# Editing a nanobody against a Flavobacteriaceae ATPase

Target, an ATPase from Flavobacteriaceae: MRLIRITLLLLLVSSIGFSQNNSFKTTIEVDGVCKMCKKRIEKACLKTKGVKFAVWNVKTHELNLIYNPKKVDLEAIKANIAAVGHDTNTLKAPEEVYVQLDACCKYRDPKVVEDHND

Starting nanobody (both chains numbered sequentially): QVQLVESGGGLVQAGGSLRLSCAASRRIVRIRAMAWFRQAPGKEREFVAKITWSLGETTYGDSVKGRFTISRDKGKNTVYLQMDSLKPEDTAVYYCAARPYLGIGIEPEEFSYWGQGTQVTVSS

Here is the predicted structure of the unmutated complex.
């Protein structure tokens, strides 16, 4: 009985360890307020080599991603989003890029965000 | 007009636990991050913990890591602070704060809405 249980455990671990996935699905939060922000965020993601799917929800601010982790990691995707002026929870967009956003896209200004949530 | 209301403060002995709650008014149309700050007499307001609203990702001040846990209930528009292994140096007025954007910053000036505060006193 102990030998059978050990063999079964090894088979289960081997099955888990052999699962290969070239498509990672994840969700991150990205600041933004409008459809212009949606287009900008999604474009930055989809121009990143290895990103297969990127949809940013204007109401929840959730970005759903599918990417190949052998081609790109999540930090590189976040860096590309920040480079076009949008914060994530762990990476701040450079001030000089953020200030170039249209006034209606200034998500760090509570008044801009509140106006879009009327 | 008060838009955030803290509750759950009180007197507790060192080593004890306390749970704070902060209910956000429905008139706050949008919340993307909430935080707890504290202020002891004669000191500046100190960051305690932050939680992102949608995904619930957390950030803690160094002095509370491993002892305090921030959480939220989106359905009740409420954030919580579970405080375990309390020390006399945790004695302060605890403030709830919120903002309508995600951001990374933990400075008080980056938060738009504030509660009135609740006193926590930890006796030795």
């Amino acid at each position: 009985m102990r030998l059978i249980r050990i063999t079964l455990l090894l088979l289960l671990v081997s099955s888990i360890g052999f699962s290969q996935n070239n498509s990672f699905k994840t969700t991150i939060e990205v600041d933004g307020v409008c459809k212009m922000c949606k287009k900008r965020i999604e474009k930055a993601c989809l121009k990143t080599k290895g990103v297969k799917f990127a949809v940013w929800n204007v109401k929840t601010h959730e970005l759903n991603l599918i990417y190949n982790p052998k081609k790109v990691d999540l930090e590189a995707i976040k860096a590309n989003i920040a480079a076009v002026g949008h914060d994530t929870n762990t990476l701040k967009a450079p001030e000089e890029v953020y200030v170039q956003l249209d006034a209606c896209c200034k998500y760090r200004d509570p008044k801009v965000v509140e106006d879009h949530n009327d | 007009q008060v838009q955030l209301v803290e509750s759950g403060g009180g007197l507790v002995q060192a080593g004890g636990s306390l749970r704070l709650s902060c209910a956000a008014s429905r008139r706050i149309v949008r919340i993307r991050a909430m935080a707890w700050f504290r202020q002891a007499p004669g000191k500046e307001r100190e960051f305690v913990a932050k939680i992102t609203w949608s995904l619930g990702e957390t950030t803690y001040g160094d002095s509370v890591k491993g002892r305090f846990t921030i959480s939220r209930d989106k359905g009740k528009n409420t954030v919580y602070l579970q405080m375990d292994s309390l020390k006399p140096e945790d004695t302060a007025v605890y403030y709830c704060a919120a903002r309508p954007y995600l951001g990374i910053g933990i400075e008080p000036e980056e938060f738009s809405y504030w509660g009135q505060g609740t006193q926590v006193t930890v006796s030795s």

Every structure and effect on binding described here was computed, not measured.

## 1. R30G+S54R

In the binder, Arg30 contacted target His61, Val113 and Asn117, while Ser54 hydrogen-bonded to target Glu29 and Glu62. Compared with the starting parent sequence, this mutant was predicted to reduce affinity. Arg54 formed a salt bridge with Glu62 but left Glu29, and Gly30 made little contact, so either edit could have hurt.

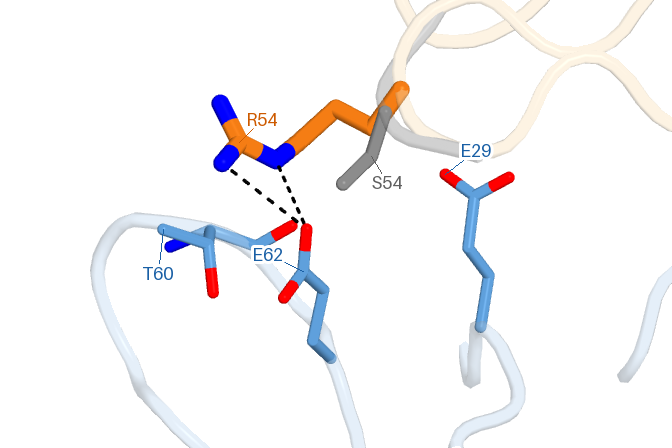
S54R near target Glu29, Thr60 and Glu62, with the old side chain gray, the new orange and target residues blue. The close-ups each come from a single predicted structure, whose polar contacts are dashed; the text counts only contacts that most of the models share.

## 2. W53R+S54H

Trp53 only grazed target Glu29, which Ser54 hydrogen-bonded. The prediction was that these edits weakened binding. Arg53 found no steady partner, and His54 rested against target Thr60, probably a poor trade for serine's hydrogen bonds.

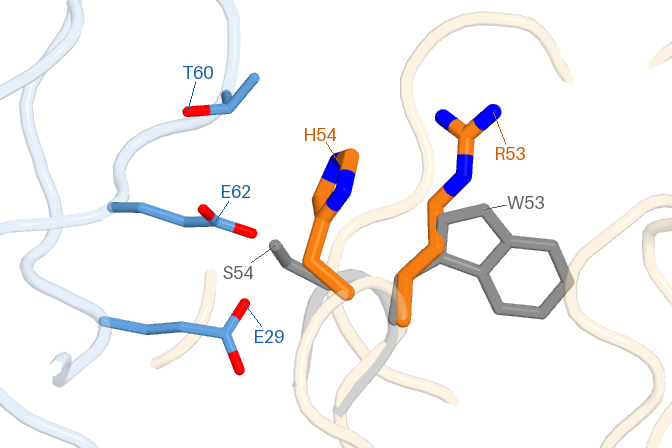
W53R+S54H near target Glu29, Thr60 and Glu62.

## 3. R32I+E57H

Arg32 hydrogen-bonded to target His61, and Glu57 to target Asn89. Predicted binding stayed about flat, and the parent sequence was kept. Ile32 still leaned on His61, while His57 bonded to target Glu29 and Asn89, perhaps offsetting the lost hydrogen bonds.

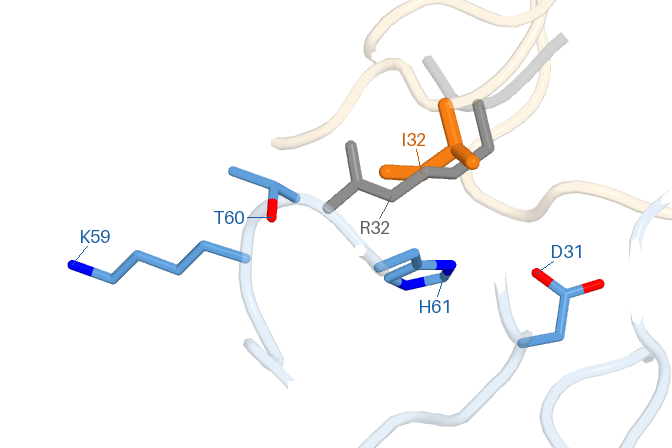
R32I near target Lys59, Thr60 and His61.

## 4. R32T+L55E

Arg32 met target His61, while Leu55 lay across target Thr27, Ile28, Glu29 and Glu62. Once these edits were introduced, the modelled interaction weakened sharply, with no reliable placement of the binder. A new carboxylate beside two target glutamates was plausibly repelled, though R32T may have contributed.

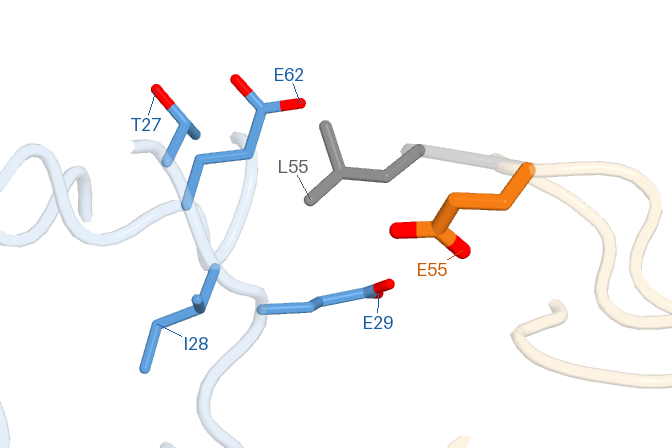
L55E near target Thr27, Ile28, Glu29 and Glu62.

## 5. T52I+L55T

Thr52 hydrogen-bonded to target Glu29, on the strands covered by binder Leu55. Relative to the parent sequence, predicted binding deteriorated. Both new residues merely brushed Glu29. Isoleucine lacks threonine's hydroxyl, and Thr55 was probably too short to replace leucine's packing.

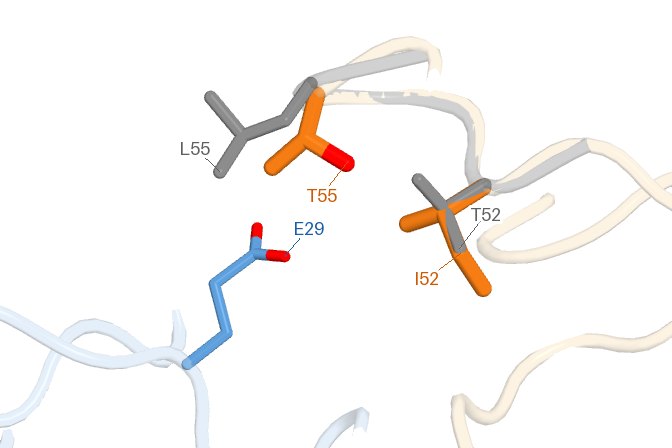
T52I+L55T near target Glu29, with the old binder overlaid on the new pose.

## 6. W53R+Y101V

Trp53 skimmed target Glu29, and Tyr101 rested against target Tyr107 and Arg108. This mutant was predicted to bind worse. Both replacements kept those contacts, and although binder Arg30 lost its hydrogen bond to target His61, the contacts offered no clear explanation.

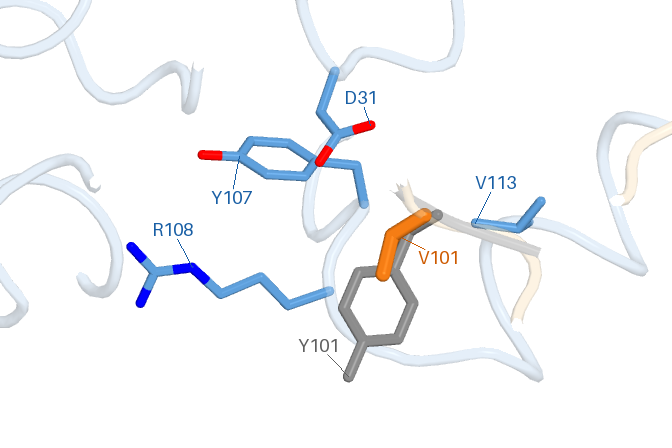
Y101V near target Tyr107 and Arg108.

## 7. V29I+I104T

Val29 touched target Asn117, and Ile104 lay against target Asn89, Thr90 and Lys92. The pair was predicted to enhance affinity and entered the parent sequence. Ile29 had no steady contact, Thr104 settled against target Thr90, Leu91 and Lys92, and binder Lys50 and Thr52 picked up Asn89. A smaller, polar residue may suit this largely polar loop, but neither edit was tested alone.

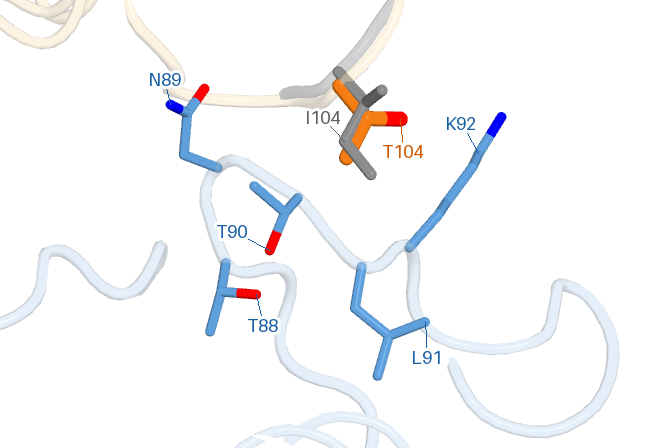
I104T beside the target loop from Thr88 to Lys92.

## 8. S54R+E57D

Ser54 bonded to target Glu29 and Glu62, and Glu57 to target Asn89. The computed verdict was weaker binding. Arg54 paired with Glu62, but binder Leu55 lost much of its strand contact, and the shorter Asp57 hardly reached Asn89. The salt bridge apparently could not repay those losses.

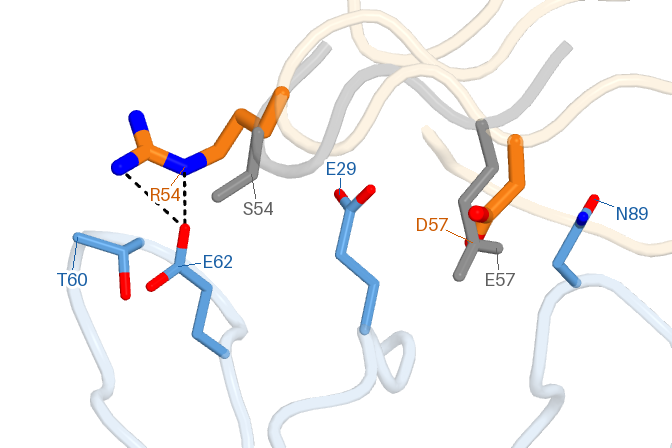
S54R+E57D near target Glu29, Glu62 and Asn89.

## 9. K50Q+E57Q

Lys50 and Glu57 both hydrogen-bonded to target Asn89, with Glu57 close to the like-charged target Glu29. Predicted binding fell far below that of the parent sequence. Gln57 kept its bond, but Gln50 and binder Thr52 lost Asn89, and binder Gly103 lost its bond to target Asp31. Lysine may have organized this polar network.

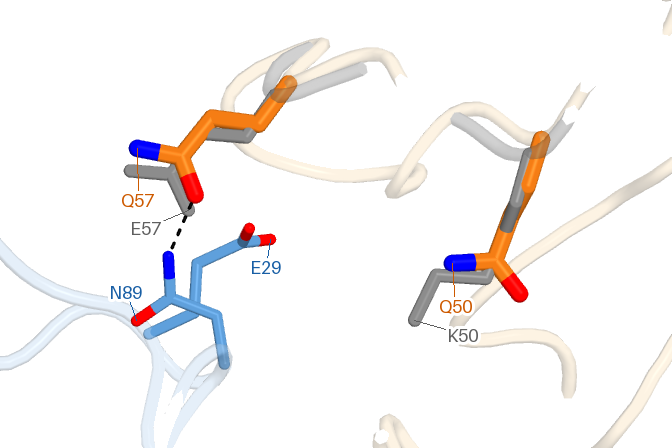
K50Q+E57Q near target Glu29 and Asn89.

## 10. L102M+G103F

Leu102 nestled against target Glu29, Thr88 and Asn89; both it and Gly103 made backbone hydrogen bonds to target Asp31. With these edits, the modelled interaction weakened. Met102 lost Thr88, while Phe103 gave up Asp31 for target Leu91 and Lys92, apparently displacing binder Thr104 from them.

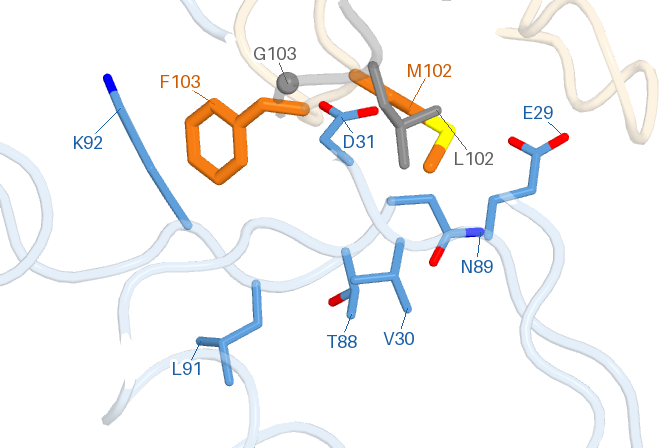
L102M+G103F near target Asp31, Thr88, Leu91 and Lys92.

## 11. Y101F+Y113R

Tyr101 contacted target Tyr107 and Arg108, and Tyr113 hydrogen-bonded to target Glu114. Predicted binding remained essentially unchanged, so the parent sequence stayed. Phe101 kept the packing, suggesting the hydroxyl was dispensable, and Arg113 replaced the hydrogen bond with a salt bridge.

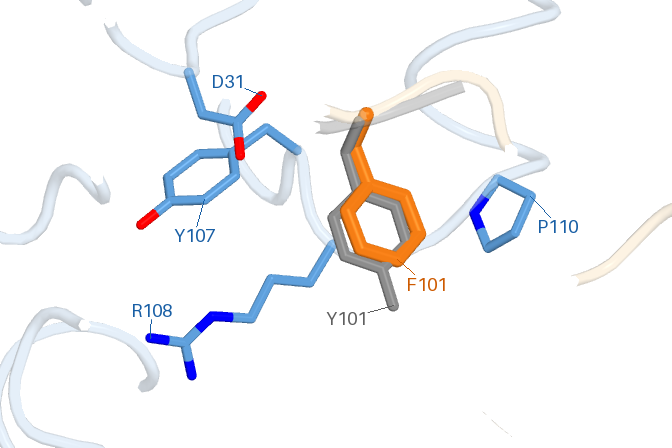
Y101F near target Tyr107 and Arg108.

## 12. R32W+Y113I

Arg32 bonded to target His61 and the backbone of target Lys59; Tyr113 bonded to target Glu114. This mutant was predicted to bind far worse and yielded no trustworthy complex. Tryptophan's bulk, the loss of polar partners, or both may have been responsible.

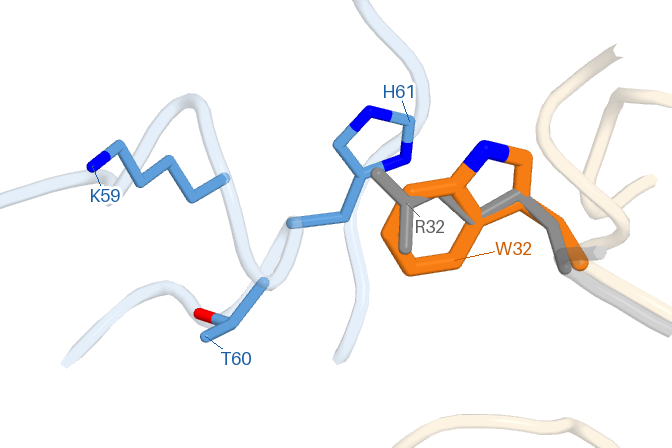
R32W near target Lys59, Thr60 and His61.

## 13. S54R+P100V

Ser54 linked target Glu29 and Glu62, while Pro100 sat against target Pro110 and Val113. The edits were predicted to reduce affinity. Val100 preserved proline's contacts, whereas Arg54 again abandoned Glu29 and binder Leu55 lost Glu62, making arginine the likelier cause.

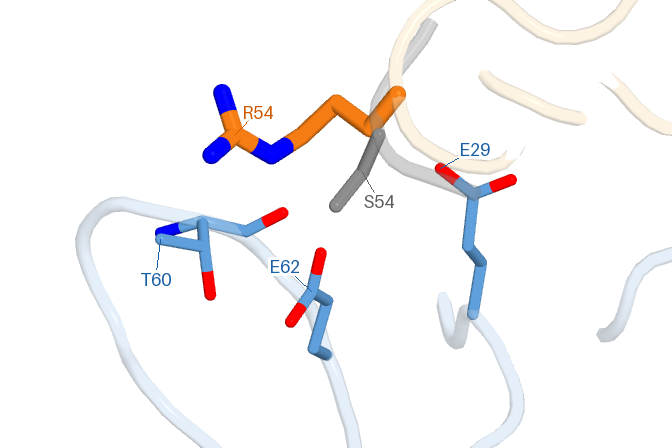
S54R near target Glu29, Thr60 and Glu62.

## 14. L55N+L102G

Both leucines touched target Glu29, with Leu55 covering the target strands and Leu102 reaching target Thr88 and Asn89. The prediction was much weaker binding, without a dependable binding geometry. Removing both hydrophobic side chains probably stripped away central packing.

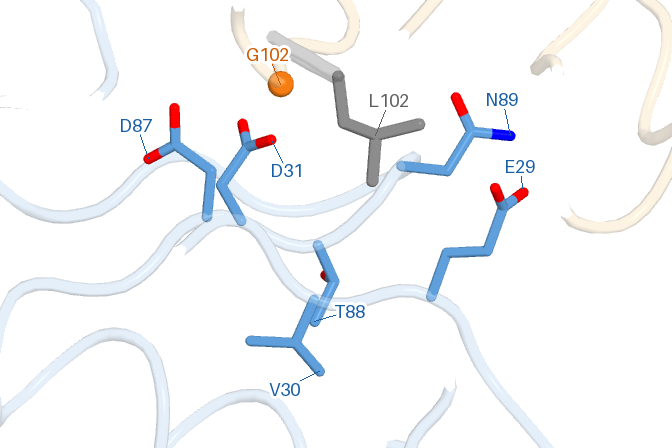
L102G overlaid on the earlier design's pose, near target Glu29, Asp31, Thr88 and Asn89.

## 15. P100V+S112H

Pro100 contacted target Pro110 and Val113, while Ser112 scarcely reached Pro110. Predicted binding went up, and both edits joined the parent sequence. Val100 held the same contacts, and His112 packed against Pro110. The larger ring may have covered this nonpolar patch better, although valine could also have helped.

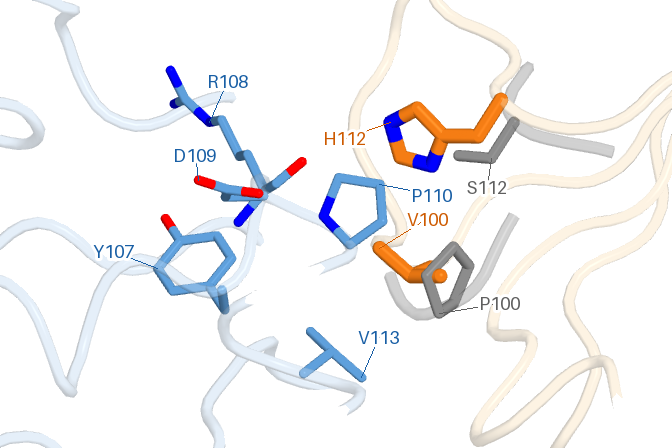
P100V+S112H near target Pro110 and Val113.

## 16. R30G+A33I

Arg30 now touched target Val113 and Asn117 and bonded to the backbone of target His116; Ala33 had no steady partner. Once the edits were introduced, the modelled interaction strengthened, and both were carried forward. Gly30 only grazed Val113, and Ile33 target Asn89, but binder Ile29 and Thr52 gained packing against target Asn117 and Glu29, respectively. The benefit may have come indirectly, from a reshaped loop. R30G had fared worse alongside S54R in an earlier background, a warning against judging an edit from one pairing.

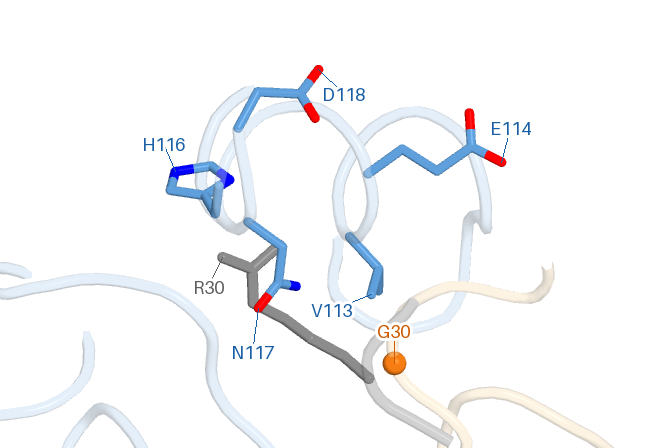
R30G near target Val113, His116 and Asn117.

## 17. S54R+T104P

Ser54 still bonded to target Glu29 and Glu62, and Thr104 lay along target Thr90 to Lys92. Relative to the parent sequence, predicted binding deteriorated. Pro104 retained those loop contacts. Arg54 made its salt bridge but lost the hydrogen bond to Glu29 and probably crowded binder Leu55 off Glu62.

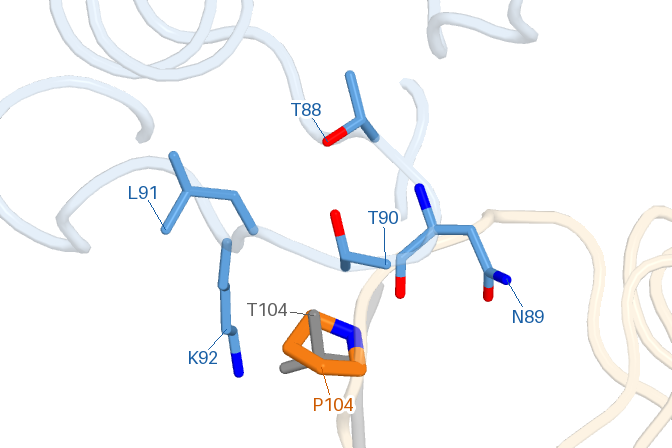
T104P beside target Thr88 through Lys92.

## 18. S54H+T104N

Ser54 engaged the same target glutamates, and Thr104 the same target loop. This mutant was predicted to bind worse. Asn104 gained hydrogen bonds to the loop's backbone but lost target Lys92, while His54 lost the bond to target Glu62. Either loss might have outweighed the gains.

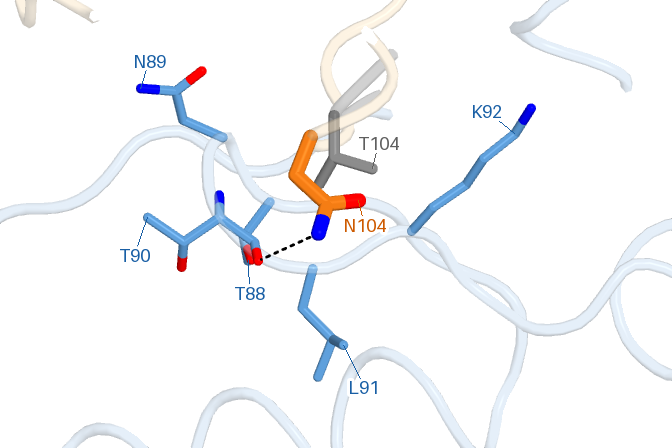
T104N beside target Thr88 through Lys92.

## What the target wants from a binder

The best design was mutant 16, carrying V29I+R30G+A33I+P100V+I104T+S112H. It was predicted to bind far better than the starting nanobody, with a confidently modelled interface.

Final sequence: QVQLVESGGGLVQAGGSLRLSCAASRRIIGIRIMAWFRQAPGKEREFVAKITWSLGETTYGDSVKGRFTISRDKGKNTVYLQMDSLKPEDTAVYYCAARVYLGTGIEPEEFHYWGQGTQVTVSS

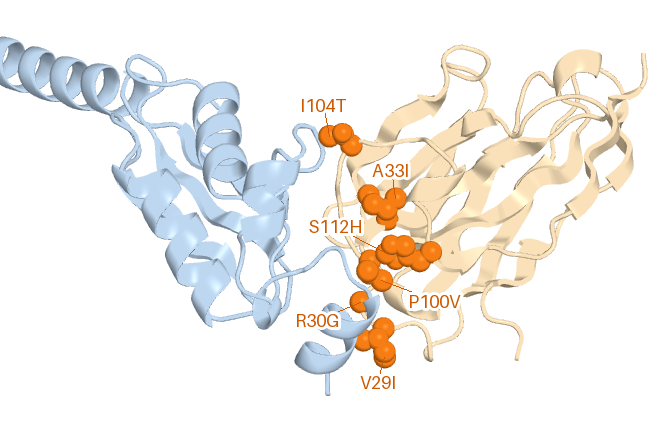
The final complex, with the target pale blue, the binder pale orange and side chains that differ from the start as orange spheres.

The predictions favor hydrophobic leucines at binder positions 55 and 102, packed around target Glu29. Beside them, they favor small hydroxyl residues, Thr52 and Ser54, facing the target's acidic strands, with binder Lys50 and a hydrogen-bonding residue at 57 reaching target Asn89. Along the target loop from Asp87 to Lys92, the preferred binder residues are the compact Gly103 and Thr104. Binder Val100 and His112 suit the target helix around Pro110, and either tyrosine or phenylalanine appears to serve at binder position 101. Binder Gly30 and Ile33 are favored as a pair.

The predictions argue against arginine or histidine at binder position 54: every mutant carrying one fared worse, even when a salt bridge formed. They also discourage polar replacements for Leu55, loss of Lys50, and bulky aromatics at binder positions 32 and 103. Because the edits always came in pairs, these single-position preferences remain inferences.